# Nanobody substitutions against a bacterial peptidase A2 domain-containing protein

The surface this nanobody covers on its target, a bacterial peptidase A2 domain-containing protein, combines an exposed strand edge, a neighbouring helix and nearby loops. The strand offers backbone hydrogen bonds, while strand and helix together present hydrophobic side chains bordered by polar and charged ones. All structures and binding effects described here are computed predictions rather than measurements.

Target sequence: MLESRKFPFIERSNTSGVSSNMPYLPLTLTHKNRSIEVMALLDTGASVNVLPYEIGLQLGAIWEQQKVPIQLAGNLAHFHARGLILSATIAEFSPVLLAFAWTESREAPVILGHMNFFAEFDVCFYRADLAFEVHPRRK

Starting nanobody: QLQLVESGGGLVQAGGSMRLSCAASGFSEDSAMGWHRQAPGKQRELVAKIGPYFKYYDDSVKGRFTISRDNTKNTVYLQMNSLKVEDTAVYYCAAGLGIYSVELDYWGQGTQVTVSS

Backbone model:
Amino acid sequence: MLESRKFPFIERSNTSGVSSNMPYLPLTLTHKNRSIEVMALLDTGASVNVLPYEIGLQLGAIWEQQKVPIQLAGNLAHFHARGLILSATIAEFSPVLLAFAWTESREAPVILGHMNFFAEFDVCFYRADLAFEVHPRRK
Amino acid sequence: QLQLVESGGGLVQAGGSMRLSCAASGFSEDSAMGWHRQAPGKQRELVAKIGPYFKYYDDSVKGRFTISRDNTKNTVYLQMNSLKVEDTAVYYCAAGLGIYSVELDYWGQGTQVTVSS
């Protein structure tokens, strides 16, 4: 059997109050002994995965111990960001290591981008059905 | 005005279940909310937290406790299963103003949960 899972688009209001149906992926992020369940936005326009500041703190990550600075673009460009590796579990799939730009922004969404979420997973968007499908690349 | 009112506490035997409720007034649907507990002689500790895009559980309750939120009633719940004597504490509903708030600065008055052997 091919390993894949279908998810609905989820209606959310943005910070401006505008509602839209967007591909939010439920997943569990784990750092050492701490885990958090998040809804992460799949964003093919993002070069990297993005993690908001407070989620990294809740996972027990220590800002001063992350040594790799990352420059983000757009509205996040004026925030500092640092690389943080997390284990990610989606549905019943095997855990995968994802590299995040851990930003000092407190209101950025959790974003999954090309480096490295879309390198590890194939995604099919069925926007007219308000659904998407996720396939791990490694069997 | 911001208000948090807990209910549902009481006495329960070990291995039993209990559901705590917290009615919230004046808080946004986007506010992070959660539960802390304080056992006699100990410091308050975070038990669980929920926001529009996340849930968090302390390791001591993971798999046994479930946090949920009903935005239509502006109410947060803590379903506590497989209770242990060490779960005995005053449980406080708490809220922050941010979507992902680490610190939950607003507190209810607390409700006692006592787990007997």

Numbering is sequential along each chain and follows no antibody scheme. At the start, the binder's CDR2 lies along the strand, with Y53 and K55 pairing backbone to backbone with target M39 and E37. Binder F54 rests against target I36, V38 and I55, and binder K49 hydrogen bonds to target Q58. From CDR3, Y100 and V102 cover the helix. Each round is compared with the incumbent, the best design up to that point.

## Round 1: P52->A and Y53->L

In terms of predicted binding, P52->A with Y53->L is an improvement over the starting design, and the pair is carried forward. In CDR2, leucine keeps the tyrosine's contacts with target R12, Y24 and M39, including the backbone pairing. Alanine gives up the proline's backbone hydrogen bond to target R12 and only grazes that residue, which now forms a salt bridge with binder D30. Binder F54 loses contact with target I55. The salt bridge may outweigh these losses, but this round cannot divide the credit between the substitutions.

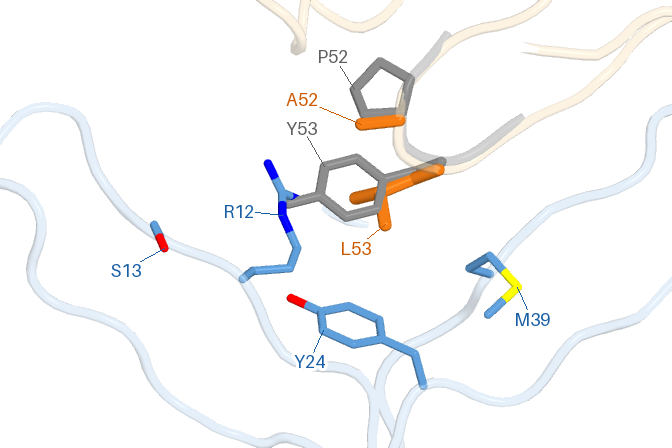
Binder Y53->L and P52->A, with old side chains in gray, new ones in orange, and target R12, S13, Y24 and M39 in blue. In every panel, a dashed line is a polar contact in that particular model; a bond that most other predictions lack is treated as absent in the text.

## Round 2: Y56->S and Y100->V

Once Y56->S and Y100->V are in place, the binder is predicted to hold the target far more loosely, so the incumbent stays. Binder Y56 lies against target I36 and Q58, and binder Y100 against target P52, I55 and P109. The variant has no reliable placement, so its contacts cannot be read. Shrinking both aromatics plausibly removes too much buried surface, though either could be mainly responsible.

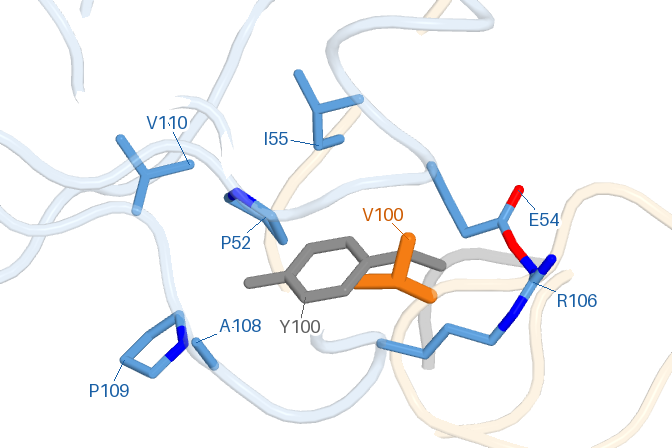
Binder Y100->V among target P52, E54, I55, A108 and P109.

## Round 3: A52->Y

The A52->Y variant is one to drop, with much weaker binding expected. The incumbent's alanine just brushes target R12, and with tyrosine there the modelled complex becomes uncertain. A large ring may not fit so close to where CDR2 pairs with the target strand.

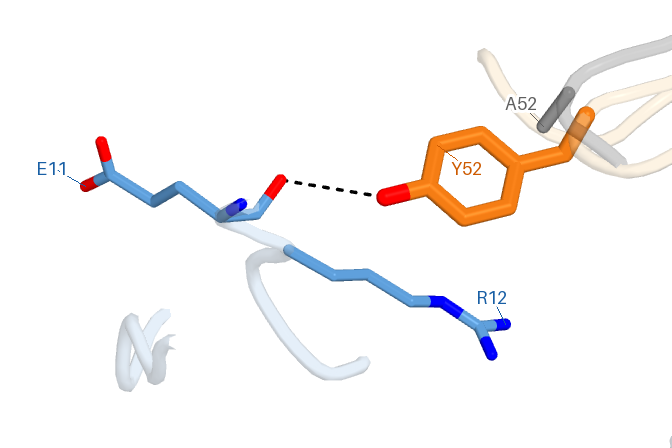
Binder A52->Y beside target E11 and R12.

## Round 4: A52->L and Y57->W

For computed binding, A52->L with Y57->W is a large step backward from the incumbent. Both original CDR2 residues make only glancing contact, A52 with target R12 and Y57 with target E37, and the larger replacements yield no dependable bound structure. Crowding at position 52 would agree with round 3, although the tryptophan could also be at fault.

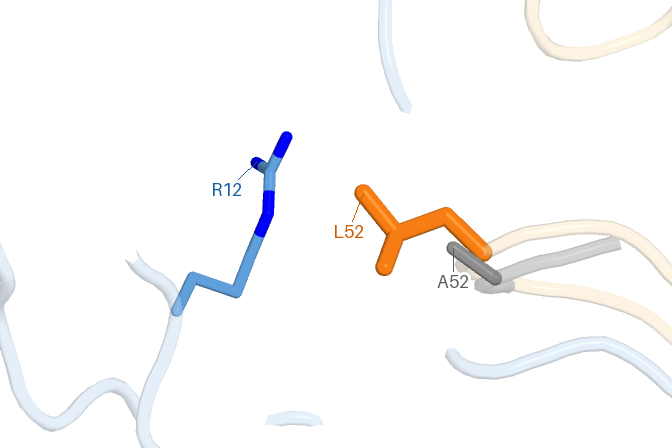
Binder A52->L next to target R12.

## Round 5: L53->Y

With L53->Y, the binder is expected to bind more loosely, and leucine stays. L53 sits against target R12, Y24 and M39, whereas the tyrosine variant cannot be placed with confidence. Tyrosine reaches those same residues in the starting design, which differs from this variant only by having proline at 52. Its fit therefore seems to depend on the surrounding binder residues.

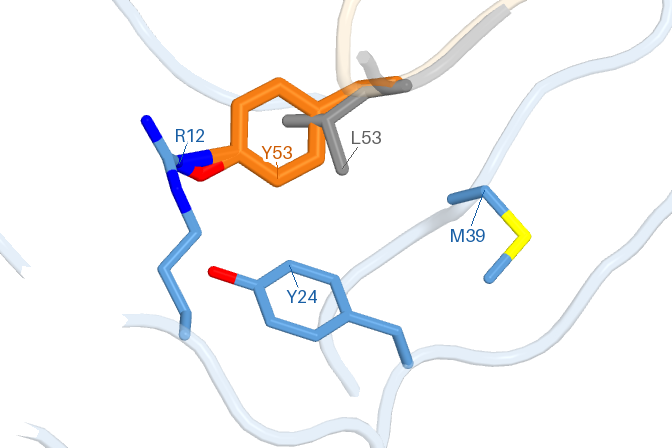
Binder L53->Y with target R12, Y24 and M39.

## Round 6: Y56->L

The Y56->L variant is a keeper, predicted to bind better, and becomes the incumbent. Leucine preserves this CDR2 position's contacts with target I36 and Q58. Binder F54 regains target I55, while target Q58 picks up a backbone hydrogen bond from binder Y100 and contact with binder V102. Binder S101 loses its backbone hydrogen bond to target E54. A smaller side chain that is still hydrophobic may let both loops settle more closely around the helix.

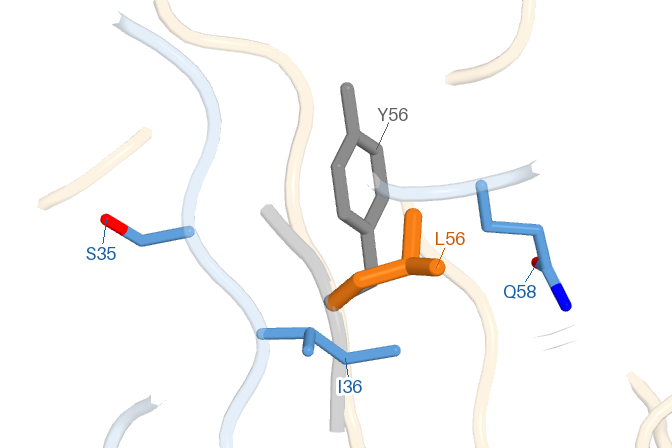
Binder Y56->L near target S35, I36 and Q58.

## Round 7: L53->Y and I99->L

In terms of modelled binding, L53->Y with I99->L falls far behind the incumbent. Before the change, L53 nestles against target R12, Y24 and M39, and I99 in CDR3 hardly reaches target E107. Afterward, no trustworthy arrangement emerges. Round 5 makes the tyrosine a suspect, but the effect of I99->L is not isolated.

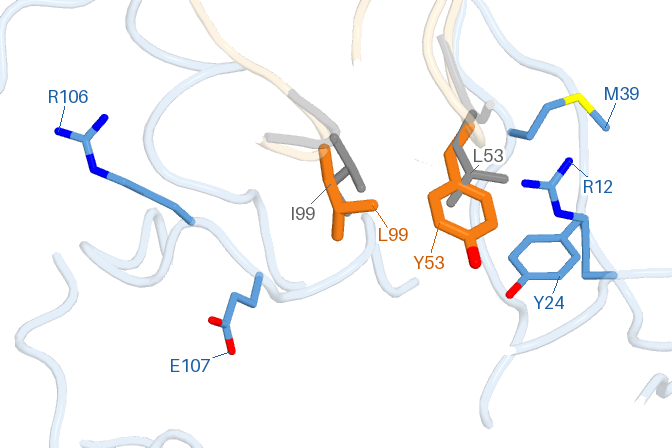
Binder L53->Y and I99->L with target R12, Y24, M39, R106 and E107.

## Round 8: L53->Y and Y100->R

Once it carries L53->Y and Y100->R, the binder is predicted to bind much more loosely, and neither is kept. The incumbent's Y100 covers target P52 and I55 and makes a backbone hydrogen bond to target Q58. Charged arginine is probably a poor match for that nonpolar patch. However, the variant's contacts are unresolved, and replacing L53 at the strand could account for the loss by itself.

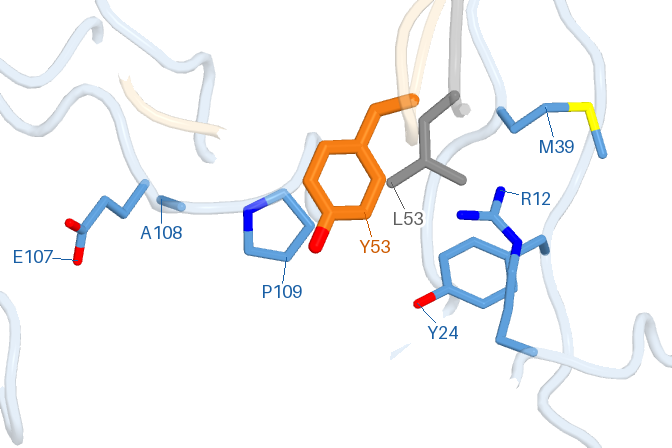
Binder L53->Y, with target R12, Y24, M39, E107, A108 and P109 drawn.

## Round 9: L53->Y

The L53->Y variant, now on the L56 background, is one to discard, as its computed binding is far weaker. Leucine's contacts with target R12, Y24 and M39 give way to an uncertain placement. Since this substitution alone is enough for a large loss here, rounds 7 and 8 say little about I99->L or Y100->R.

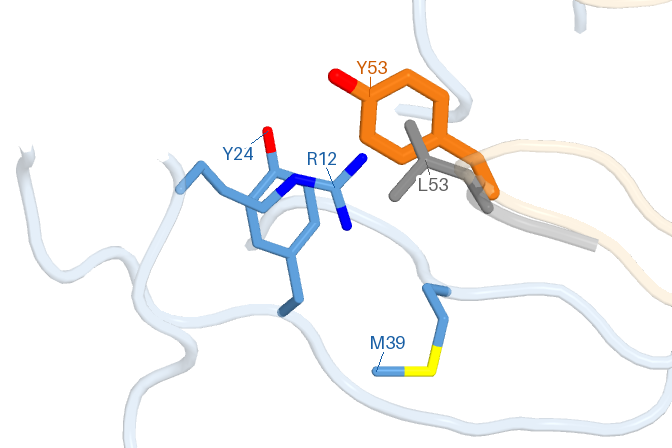
Binder L53->Y alongside target R12, Y24 and M39.

## Round 10: A52->Y

For predicted binding, A52->Y is a major step back from the incumbent, which keeps its alanine. As in round 3, a small residue skimming target R12 becomes a bulky one, and no convincing complex results. Leucine at 56 apparently does nothing to relieve the suspected crowding.

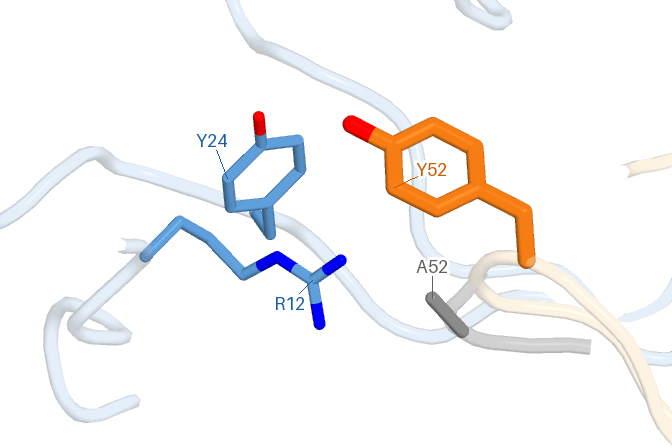
Binder A52->Y near target R12 and Y24.

## Round 11: A32->V and L53->Y

With A32->V and L53->Y together, the binder is predicted to bind far more tightly, and this variant becomes the incumbent. Position 32, in CDR1, makes no persistent target contact as either alanine or valine. Y53 meets target R12, Y24 and M39 as leucine does, with the backbone pairing intact. The differences lie elsewhere: binder A52 gains a backbone hydrogen bond to target R12, which loses its salt bridge with binder D30. Binder Y100 adds contact with target E107 and a hydrogen bond to the backbone of target A108.

The useful comparison is round 9, whose variant differs from this one only at position 32. Valine there turns a large predicted loss into a large gain, perhaps by filling space within the nanobody and supporting the loops in a shape that suits tyrosine. Valine is not tested with L53, so what the tyrosine itself adds remains open.

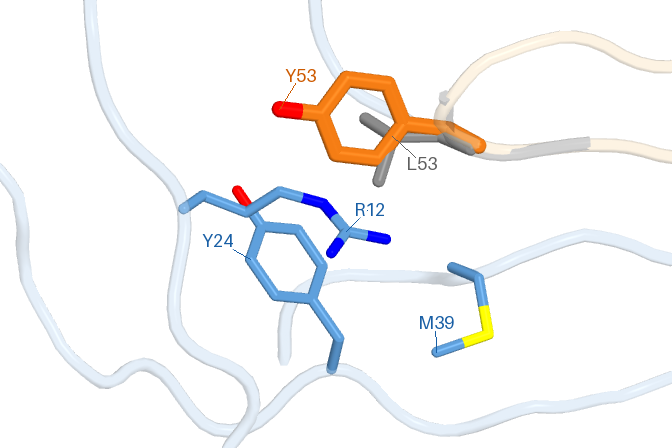
Binder L53->Y shown with target R12, Y24 and M39.

## Round 12: V102->E

The V102->E variant is a drop, expected to bind far worse. Glutamate at this CDR3 position retains the backbone hydrogen bond to target E54 and still touches E54 and Q58, but loses valine's contact with target L57. The likely cost is giving up hydrophobic packing while bringing a negative charge next to the target's own glutamate.

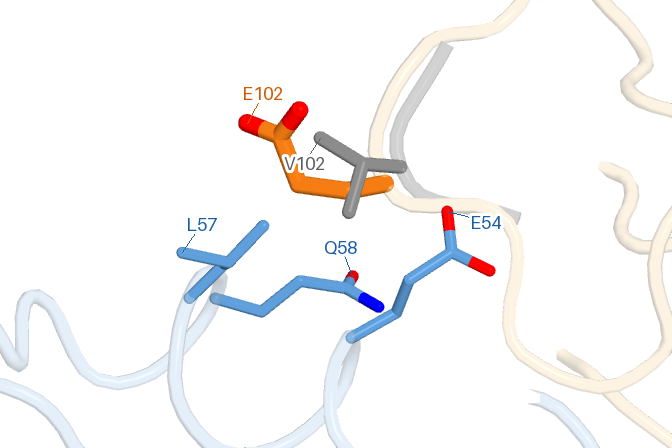
Binder V102->E beside target E54, L57 and Q58.

## Round 13: L56->I

In terms of computed binding, L56->I is a step backward, so leucine remains. Both isomers touch target I36 and Q58, and binder Y100 even gains contact with target R106, so the contacts do not explain the loss. Isoleucine branches closer to the backbone, which may fit this spot less comfortably.

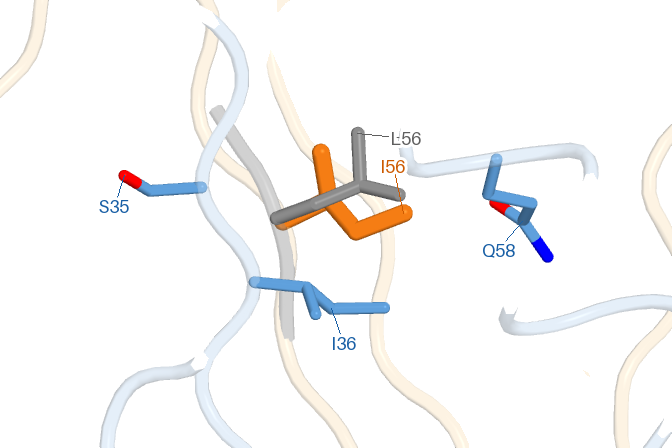
Binder L56->I near target S35, I36 and Q58.

## Round 14: Y53->W and F54->V

Once Y53->W and F54->V are introduced, the modelled binding is much looser, and the incumbent stands. Y53 normally lies against target R12, Y24 and M39, while F54 spans target I36 and V38 on the strand and I55 on the helix. The variant's position on the target is unclear. Tryptophan may be too large, or valine too short to bridge strand and helix, and the effects cannot be separated.

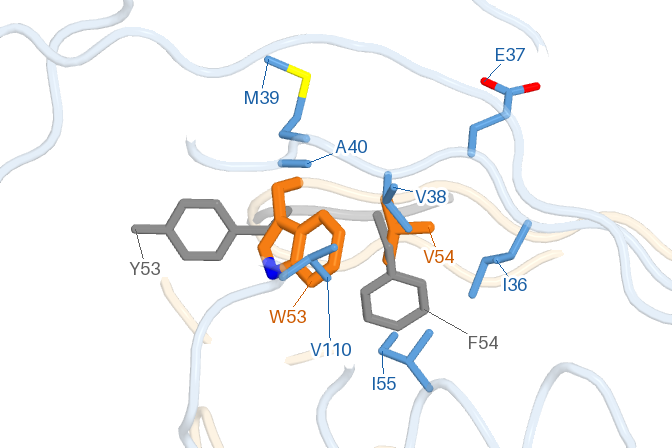
Binder Y53->W and F54->V, overlaid on the earlier design's pose, with target I36, V38, M39 and I55.

## Round 15: F54->L and L56->K

The variant with F54->L and L56->K is one to reject, with far weaker binding predicted. In the incumbent, F54 and L56 both lean on target I36, with F54 extending to target V38 and I55, and L56 to target Q58. No reliable complex is available for the variant. Removing the ring while adding a charge plausibly disrupts this hydrophobic cluster, though neither substitution is tested alone.

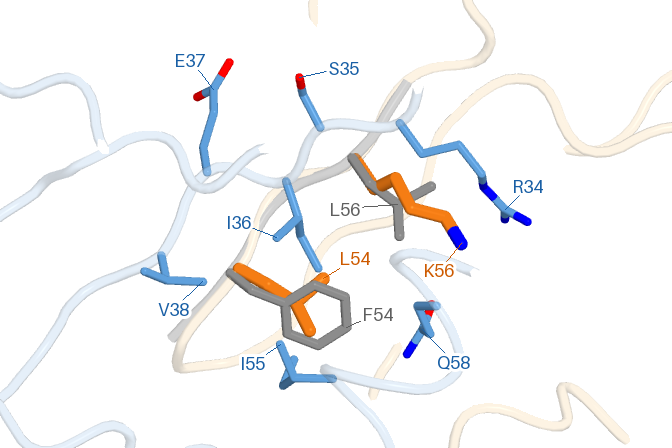
Binder F54->L and L56->K, overlaid on the earlier design's pose, with target I36, V38, I55 and Q58.

## The overall best: A32->V, P52->A and Y56->L

The best design of the series is the round 11 variant. It differs from the start by A32->V, P52->A and Y56->L, with position 53 back at tyrosine. Its interface is modelled with confidence, and its predicted binding is far better than that of the starting design.

Final nanobody: QLQLVESGGGLVQAGGSMRLSCAASGFSEDSVMGWHRQAPGKQRELVAKIGAYFKLYDDSVKGRFTISRDNTKNTVYLQMNSLKVEDTAVYYCAAGLGIYSVELDYWGQGTQVTVSS

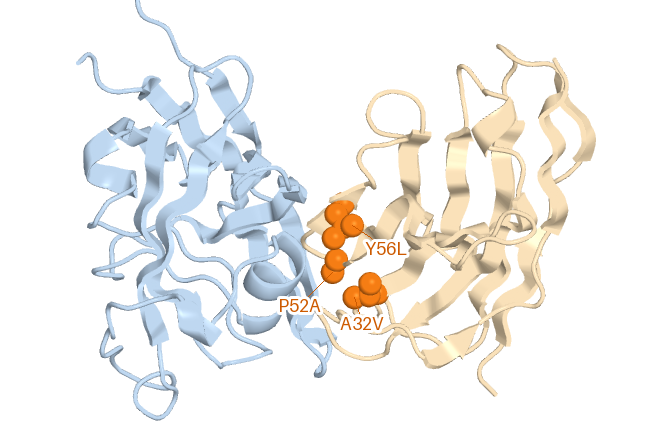
The whole final complex, with the target in pale blue, the binder in pale orange, and side chains that differ from the start as orange spheres.

## What this target wants from a binder

The predictions favor a CDR2 that pairs with the target strand through the backbones of Y53 and K55 and covers the adjacent hydrophobic patch with F54 and L56, while binder K49 hydrogen bonds to target Q58. At 56, leucine is preferred over tyrosine or isoleucine. Position 52 does best when small. With alanine there, position 53 favors leucine over tyrosine while 32 is alanine, but the strongest predicted combination is Y53 with V32, so those positions are best chosen together.

In CDR3, the favored design has aromatic Y100 between the target's helix and its E107 and A108 loop, and compact, nonpolar V102 against target L57, with backbone hydrogen bonds to target E54 and Q58. The predictions argue most directly against tyrosine at binder position 52 and glutamate at 102. Shrinking F54 or Y100, enlarging Y53, or making 56 small and polar or charged also looks unfavorable, although that evidence comes only from paired substitutions.